# Refining a Two-Helix Minibinder Against a UPF0098 Family Protein

The target is a UPF0098 family protein from Halobacteriales, and the sequence shown may be one domain of it. The binder is a 64-residue minibinder.

Target sequence: MRRRELVAALPAVLSAGCTIGGEPERAGENDFSVALPGLEDGLLPERYTCDGTGESPPLRIEGVPDAAESIAVIGEWLRGYTPQTIWLLWGVPATDPLELPAGIPDRERLDSPEGASQGLNGGGTVGYRSPCHETADDQAYRFIAHALPERLDLAPGADRDAFDDAIERDLSAVSSTSLRVRYERFPEERSS

Starting binder sequence: VTIIEKIKKIIIKILKIIMKIIQYILEKIDEESQKNGKFNYEQIRIELILNRILRKIQYILLQL

The binder has two helices joined by a short loop, and all three parts touch the target. Helix 1 runs past the target's loop at Tyr81 and Thr82, then nears two basic strand residues, Arg142 and Arg180. The binder's loop, around Gly37 to Phe39, lies along the target strand from Ser176 to Ser178. Helix 2 lies against a target helix that offers acidic residues (Asp161, Asp164, Asp165, Glu168) and a greasy spot at Leu171.

Every structure and every effect on binding described here is a model's reasonable guess, not a laboratory measurement.

In each round, one or two mutations are made to the parent, the best design so far. A mutant replaces the parent only if it is predicted to bind better.

## Round 1: Gln23 to Asn

Mutating Gln23 to Asn, on helix 1 of the binder, is predicted to impair binding, so the parent stays. Gln23 packs against the target's Tyr81 and Thr82. The shorter Asn23 instead hydrogen bonds to the backbone of Gly80. The binder also shifts: Met19 and Lys20 now reach Tyr81, while Leu26, Glu27 and Asp30 lose their contacts with it. One likely reason is that a single polar contact does not repay the lost packing at position 23.

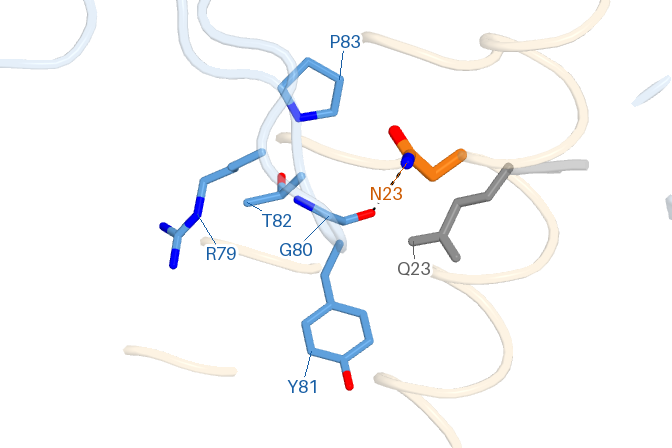
Gln23 to Asn in the binder, with the old side chain in gray, the new one in orange, and target residues Gly80, Tyr81 and Thr82 among those in blue. In every panel, a dashed line is a polar contact in that particular model; the description keeps to bonds found in a majority of the models.

## Round 2: Arg52 to Lys

Arg52 to Lys, on helix 2, is predicted to impair binding severely, and the parent is kept. Arg52 forms salt bridges with the target's Asp165 and Glu168. Lysine keeps the positive charge, so charge alone cannot explain the drop. The model finds no reliable placement for this mutant, which leaves no new contacts to read. Arginine can share more hydrogen bonds with acidic neighbors than lysine can, and that may be what is missed.

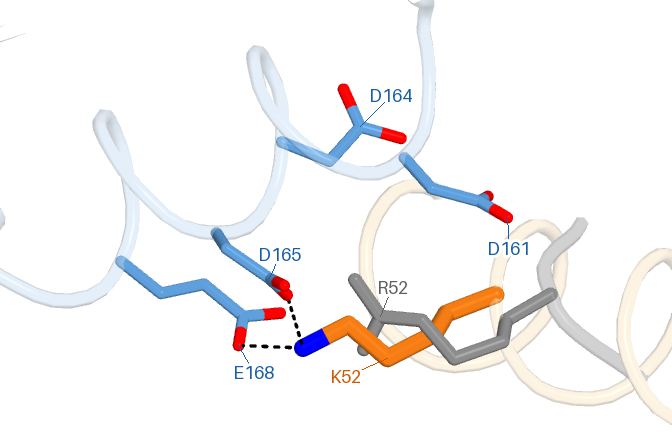
Arg52 to Lys in the binder, beside target residues Asp161, Asp164, Asp165 and Glu168.

## Round 3: Arg55 to His

One turn further along helix 2, Arg55 to His is also predicted to impair binding by a large margin, and the parent stands. Arg55 pairs with the target's Asp161 and Asp164, despite sitting close to the like-charged Arg160. Again the mutant has no dependable modelled position. Histidine is mostly uncharged at neutral pH, so weaker attraction to the two aspartates is a plausible cause.

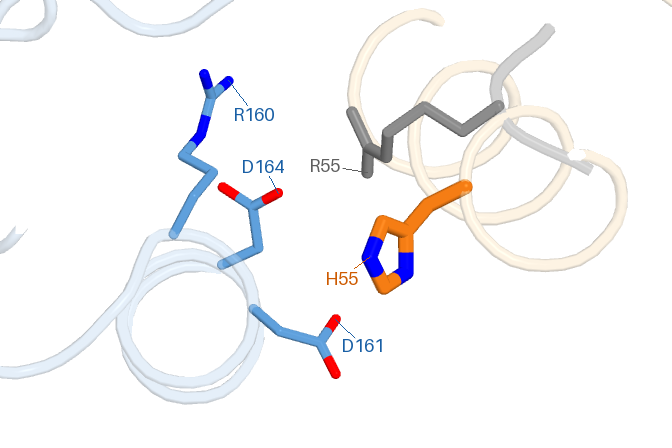
Arg55 to His in the binder, beside target residues Arg160, Asp161 and Asp164.

## Round 4: Gln23 to Ser and Gln58 to Asp

Together, Gln23 to Ser on helix 1 and Gln58 to Asp on helix 2 are predicted to improve binding, and the double mutant becomes the parent. Ser23 still packs on Tyr81 of the target but no longer on Thr82. Asp58 packs on Thr82, where Gln58 had only grazed Arg79, Thr82 and Gln84. The binder shifts much as it did in round 1, so that movement alone is unlikely to be what hurt Asn23. Here, though, binder Glu27 also gains a salt bridge with the target's Arg180, an attraction that may help. The two mutations arrive together, so neither can claim the gain.

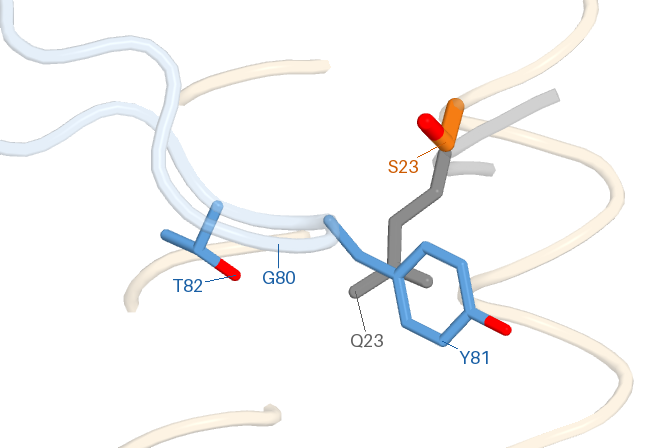
Gln23 to Ser in the binder, beside target residues Gly80, Tyr81 and Thr82.

## Round 5: Asp30 to Met and Tyr41 to Val

Asp30 to Met on helix 1, combined with Tyr41 to Val at the start of helix 2, is predicted to leave binding about unchanged, and the parent is retained. Asp30 forms salt bridges with the target's Arg142 and Arg180. Met30 gives these up and packs on Leu78 and Arg142. Val41 touches the same residues as Tyr41, Leu171 and Ser172. Perhaps the new nonpolar contact at Leu78 offsets the lost charge pairing.

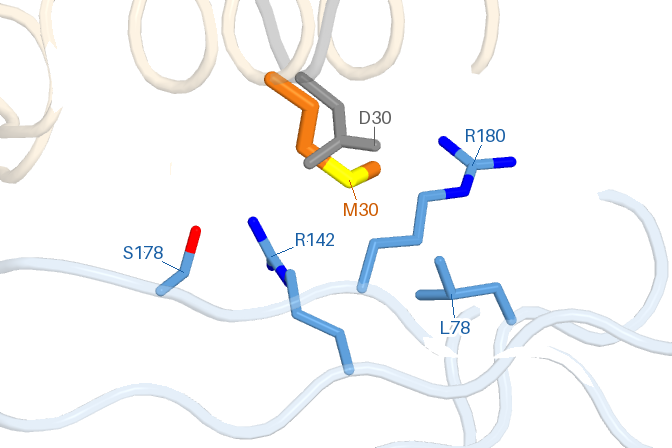
Asp30 to Met in the binder, beside target residues Leu78, Arg142, Ser178 and Arg180.

## Round 6: Gln34 to Leu and Leu54 to Phe

The pair Gln34 to Leu, near the end of helix 1, and Leu54 to Phe, on helix 2, is predicted to impair binding greatly. The parent carries on. Gln34 hydrogen bonds to the target's Ser178, and Leu54 packs on Thr82. The mutant's position cannot be modelled with confidence, so the cause stays open. The bulkier phenylalanine may crowd its surroundings, but this round cannot separate its effect from that of Leu34.

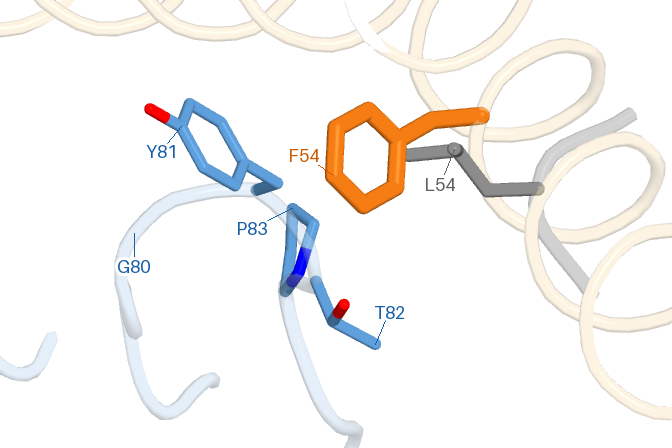
Leu54 to Phe in the binder, beside target residues Gly80, Tyr81, Thr82 and Pro83.

## Round 7: Ile44 to Arg and Leu54 to Met

Ile44 to Arg and Leu54 to Met, both on helix 2, are together predicted to impair binding strongly, so the parent remains. Ile44 packs on Leu171, Val174 and Ser176 of the target, while Leu54 rests on Thr82. No trustworthy new arrangement emerges. Placing a charged arginine against a largely nonpolar patch is a likely problem, though Met54 may contribute too.

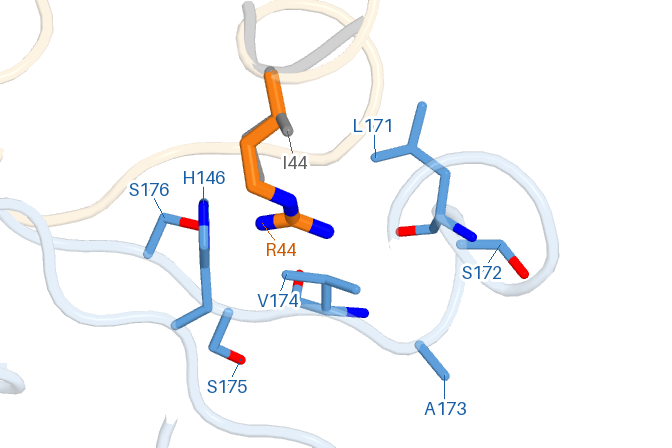
Ile44 to Arg in the binder, with the mutant laid onto the parent's pose, beside target residues including Leu171, Val174 and Ser176.

## Round 8: Gln34 to Asn and Leu54 to Phe

With Gln34 to Asn and Leu54 to Phe, binding is predicted to be much impaired, and the parent is unchanged. The parent's contacts at stake are those of round 6: Gln34 with Ser178, and Leu54 with Thr82. The mutant again lacks a reliable pose. Phe54 is common to both rounds, which raises suspicion about its bulk, but it has never been tested alone.

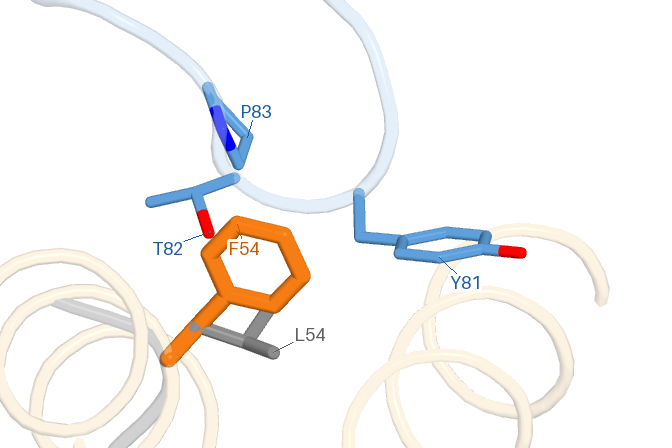
Leu54 to Phe in the binder, with the mutant laid onto the parent's pose, beside target residues Tyr81, Thr82 and Pro83.

## Round 9: Gln34 to Arg and Ile44 to Val

Gln34 to Arg plus Ile44 to Val is predicted to make little difference to binding, and the parent is kept. Arg34 loses the hydrogen bond to Ser178 and packs on the target's Arg180, a neighbor of like charge. Val44 keeps its contact with Leu171 but not those with Val174 and Ser176. Valine remains nonpolar, which may be why this smaller side chain is tolerated.

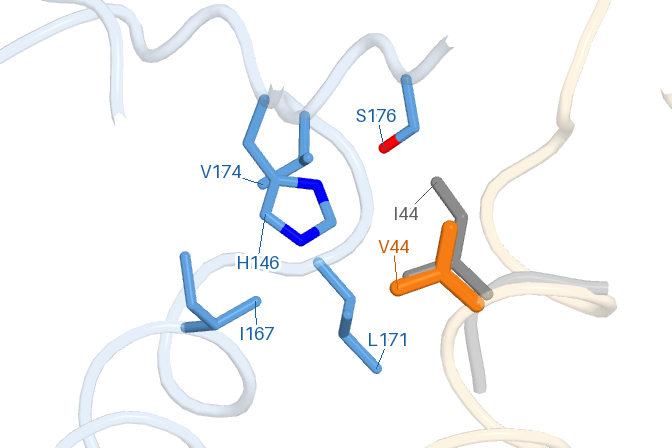
Ile44 to Val in the binder, beside target residues His146, Ile167, Leu171, Val174 and Ser176.

## Round 10: Tyr41 to Ser and Ile44 to Tyr

Tyr41 to Ser and Ile44 to Tyr, made together, are predicted to impair binding badly, and the parent holds. Ser41 swaps packing on Leu171 and Ser172 for a hydrogen bond to the backbone of Val174. Tyr44 reaches Ile74, Ile144, His146 and Leu171, and hydrogen bonds to Arg160. Elsewhere, the backbone hydrogen bonds from Gly37 to Thr177 and between Phe39 and Ser176 disappear, as does the Glu27 salt bridge. The larger tyrosine may disturb the nearby loop, so its added contacts come at a cost.

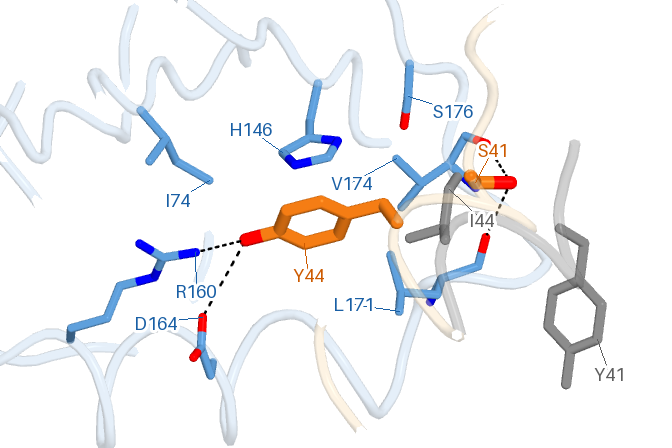
Ile44 to Tyr and Tyr41 to Ser in the binder, beside target residues including Ile74, His146, Arg160, Leu171 and Val174.

## Round 11: Ser33 to Val

Ser33 to Val, on helix 1, is predicted to improve binding, and this mutant becomes the new parent. Ser33 has no lasting contact with the target, and Val33 only brushes Ser178. So slight a touch does not explain the gain, and the contacts offer no better answer.

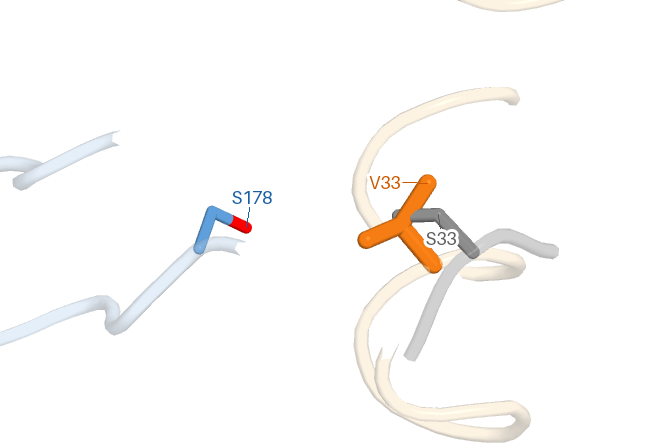
Ser33 to Val in the binder, beside target residue Ser178.

## Round 12: Tyr41 to Lys

Tyr41 to Lys is predicted to have almost no effect on binding, and the parent stays in place. Tyr41 packs on Leu171 and Ser172, whereas Lys41 makes only light contact with Ser172. Nearby, the binder's Leu48 also loses its contact with Leu171. Position 41 may lie at a forgiving edge of the interface, where lost packing matters little.

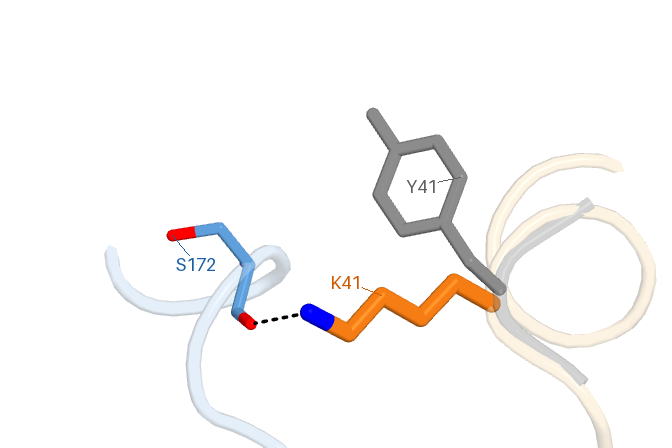
Tyr41 to Lys in the binder, with the parent laid onto the mutant's pose, beside target residue Ser172.

## Round 13: Phe39 to Tyr and Tyr41 to Lys

Adding Phe39 to Tyr, in the binder's loop, to Tyr41 to Lys is predicted to leave binding essentially level, and the parent is not replaced. Tyr39 preserves both the backbone pairing with Ser176 and the packing on Ser176, Thr177 and Ser178. Lys41 packs on Ser172 and hydrogen bonds to the backbone of Val174. Phenylalanine and tyrosine are both aromatic and similar in size, which fits the small effect.

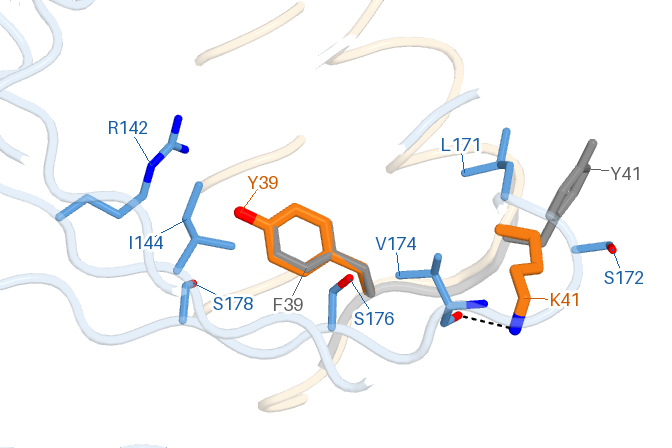
Phe39 to Tyr and Tyr41 to Lys in the binder, beside target residues including Leu171, Ser172, Val174, Ser176 and Ser178.

## Round 14: Lys20 to Ser and Glu47 to Lys

Lys20 to Ser on helix 1 and Glu47 to Lys on helix 2 are jointly predicted to impair binding by a wide margin, leaving the parent as it was. Ser20 still packs on Tyr81. Glu47 forms a salt bridge with the target's Arg142, but Lys47 finds no stable partner. The binder moves, and the loop's backbone hydrogen bonds to Thr177 and Ser176 are lost. Reversing the charge near Arg142 is a likely contributor, although the mutations are not separated.

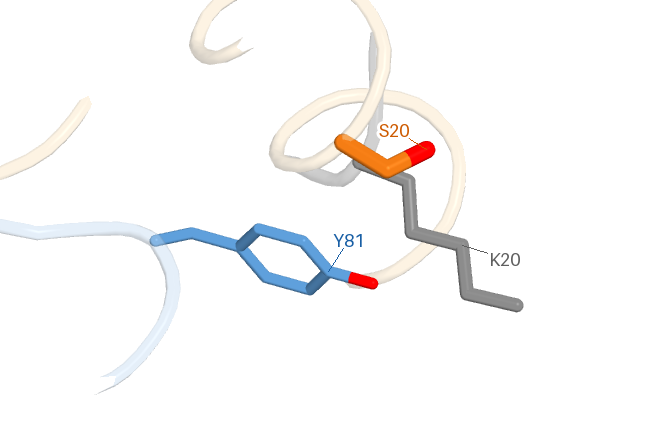
Lys20 to Ser in the binder, beside target residue Tyr81.

## Round 15: Arg55 to Met

Arg55 to Met is predicted to impair binding severely, so the parent is retained. Arg55's salt bridges with Asp161 and Asp164 vanish, and Met55 merely skims Thr82. As with histidine at this position, the loss of a full positive charge beside two aspartates is the simplest explanation.

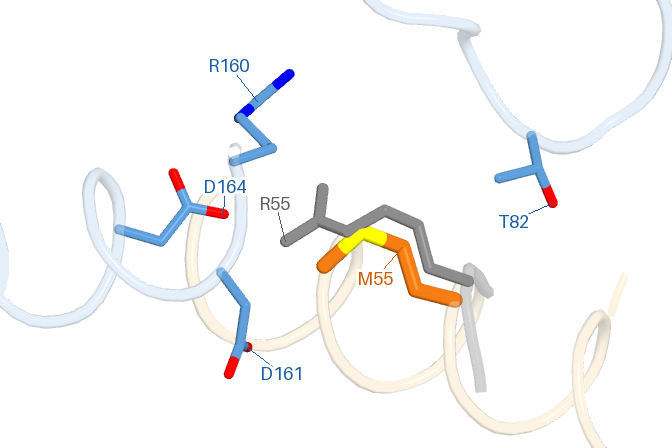
Arg55 to Met in the binder, beside target residues Thr82, Arg160, Asp161 and Asp164.

## The final design

The best design is the parent from round 11, carrying Gln23 to Ser, Ser33 to Val and Gln58 to Asp. It is predicted to bind far better than the starting design, and its modelled interface is confident.

Final binder sequence: VTIIEKIKKIIIKILKIIMKIISYILEKIDEEVQKNGKFNYEQIRIELILNRILRKIDYILLQL

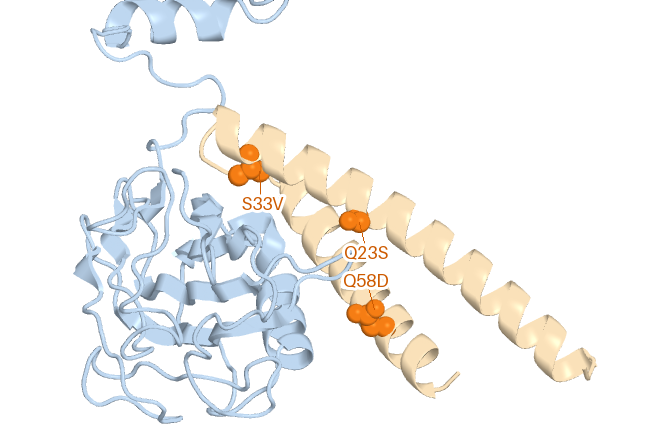
The whole final complex, with the target in pale blue, the binder in pale orange, and the side chains at positions 23, 33 and 58 as orange spheres.

## What this target wants from a binder

The predictions most clearly favor arginine at positions 52 and 55, facing the target's acidic helix. Lysine fails at 52, and neither histidine nor methionine replaces arginine at 55. Glutamate at 47 suits the basic Arg142, though its reversal was tested only alongside another mutation.

Position 44 favors a modest nonpolar side chain: isoleucine or valine serves, while arginine and tyrosine appear only in pairs that do badly. Leucine at 54 looks worth keeping, since every pair that changes it does much worse, but no round isolates it. In the loop, an aromatic residue at 39 accompanies backbone pairing with Ser176, and phenylalanine and tyrosine seem interchangeable.

Near Tyr81 and Thr82, serine at 23 with aspartate at 58 is favored as a pair, whereas asparagine at 23 is not. Valine at 33 helps for reasons the contacts do not reveal. Position 41 tolerates lysine and, in a pair, valine. Asp30 and Gln34 have also been replaced in pairs without clear harm, so their polar contacts may be less critical than they look.

Above all, the predictions advise against removing arginine from the acidic helix, putting charge or bulk at position 44, or disturbing the loop's backbone pairing.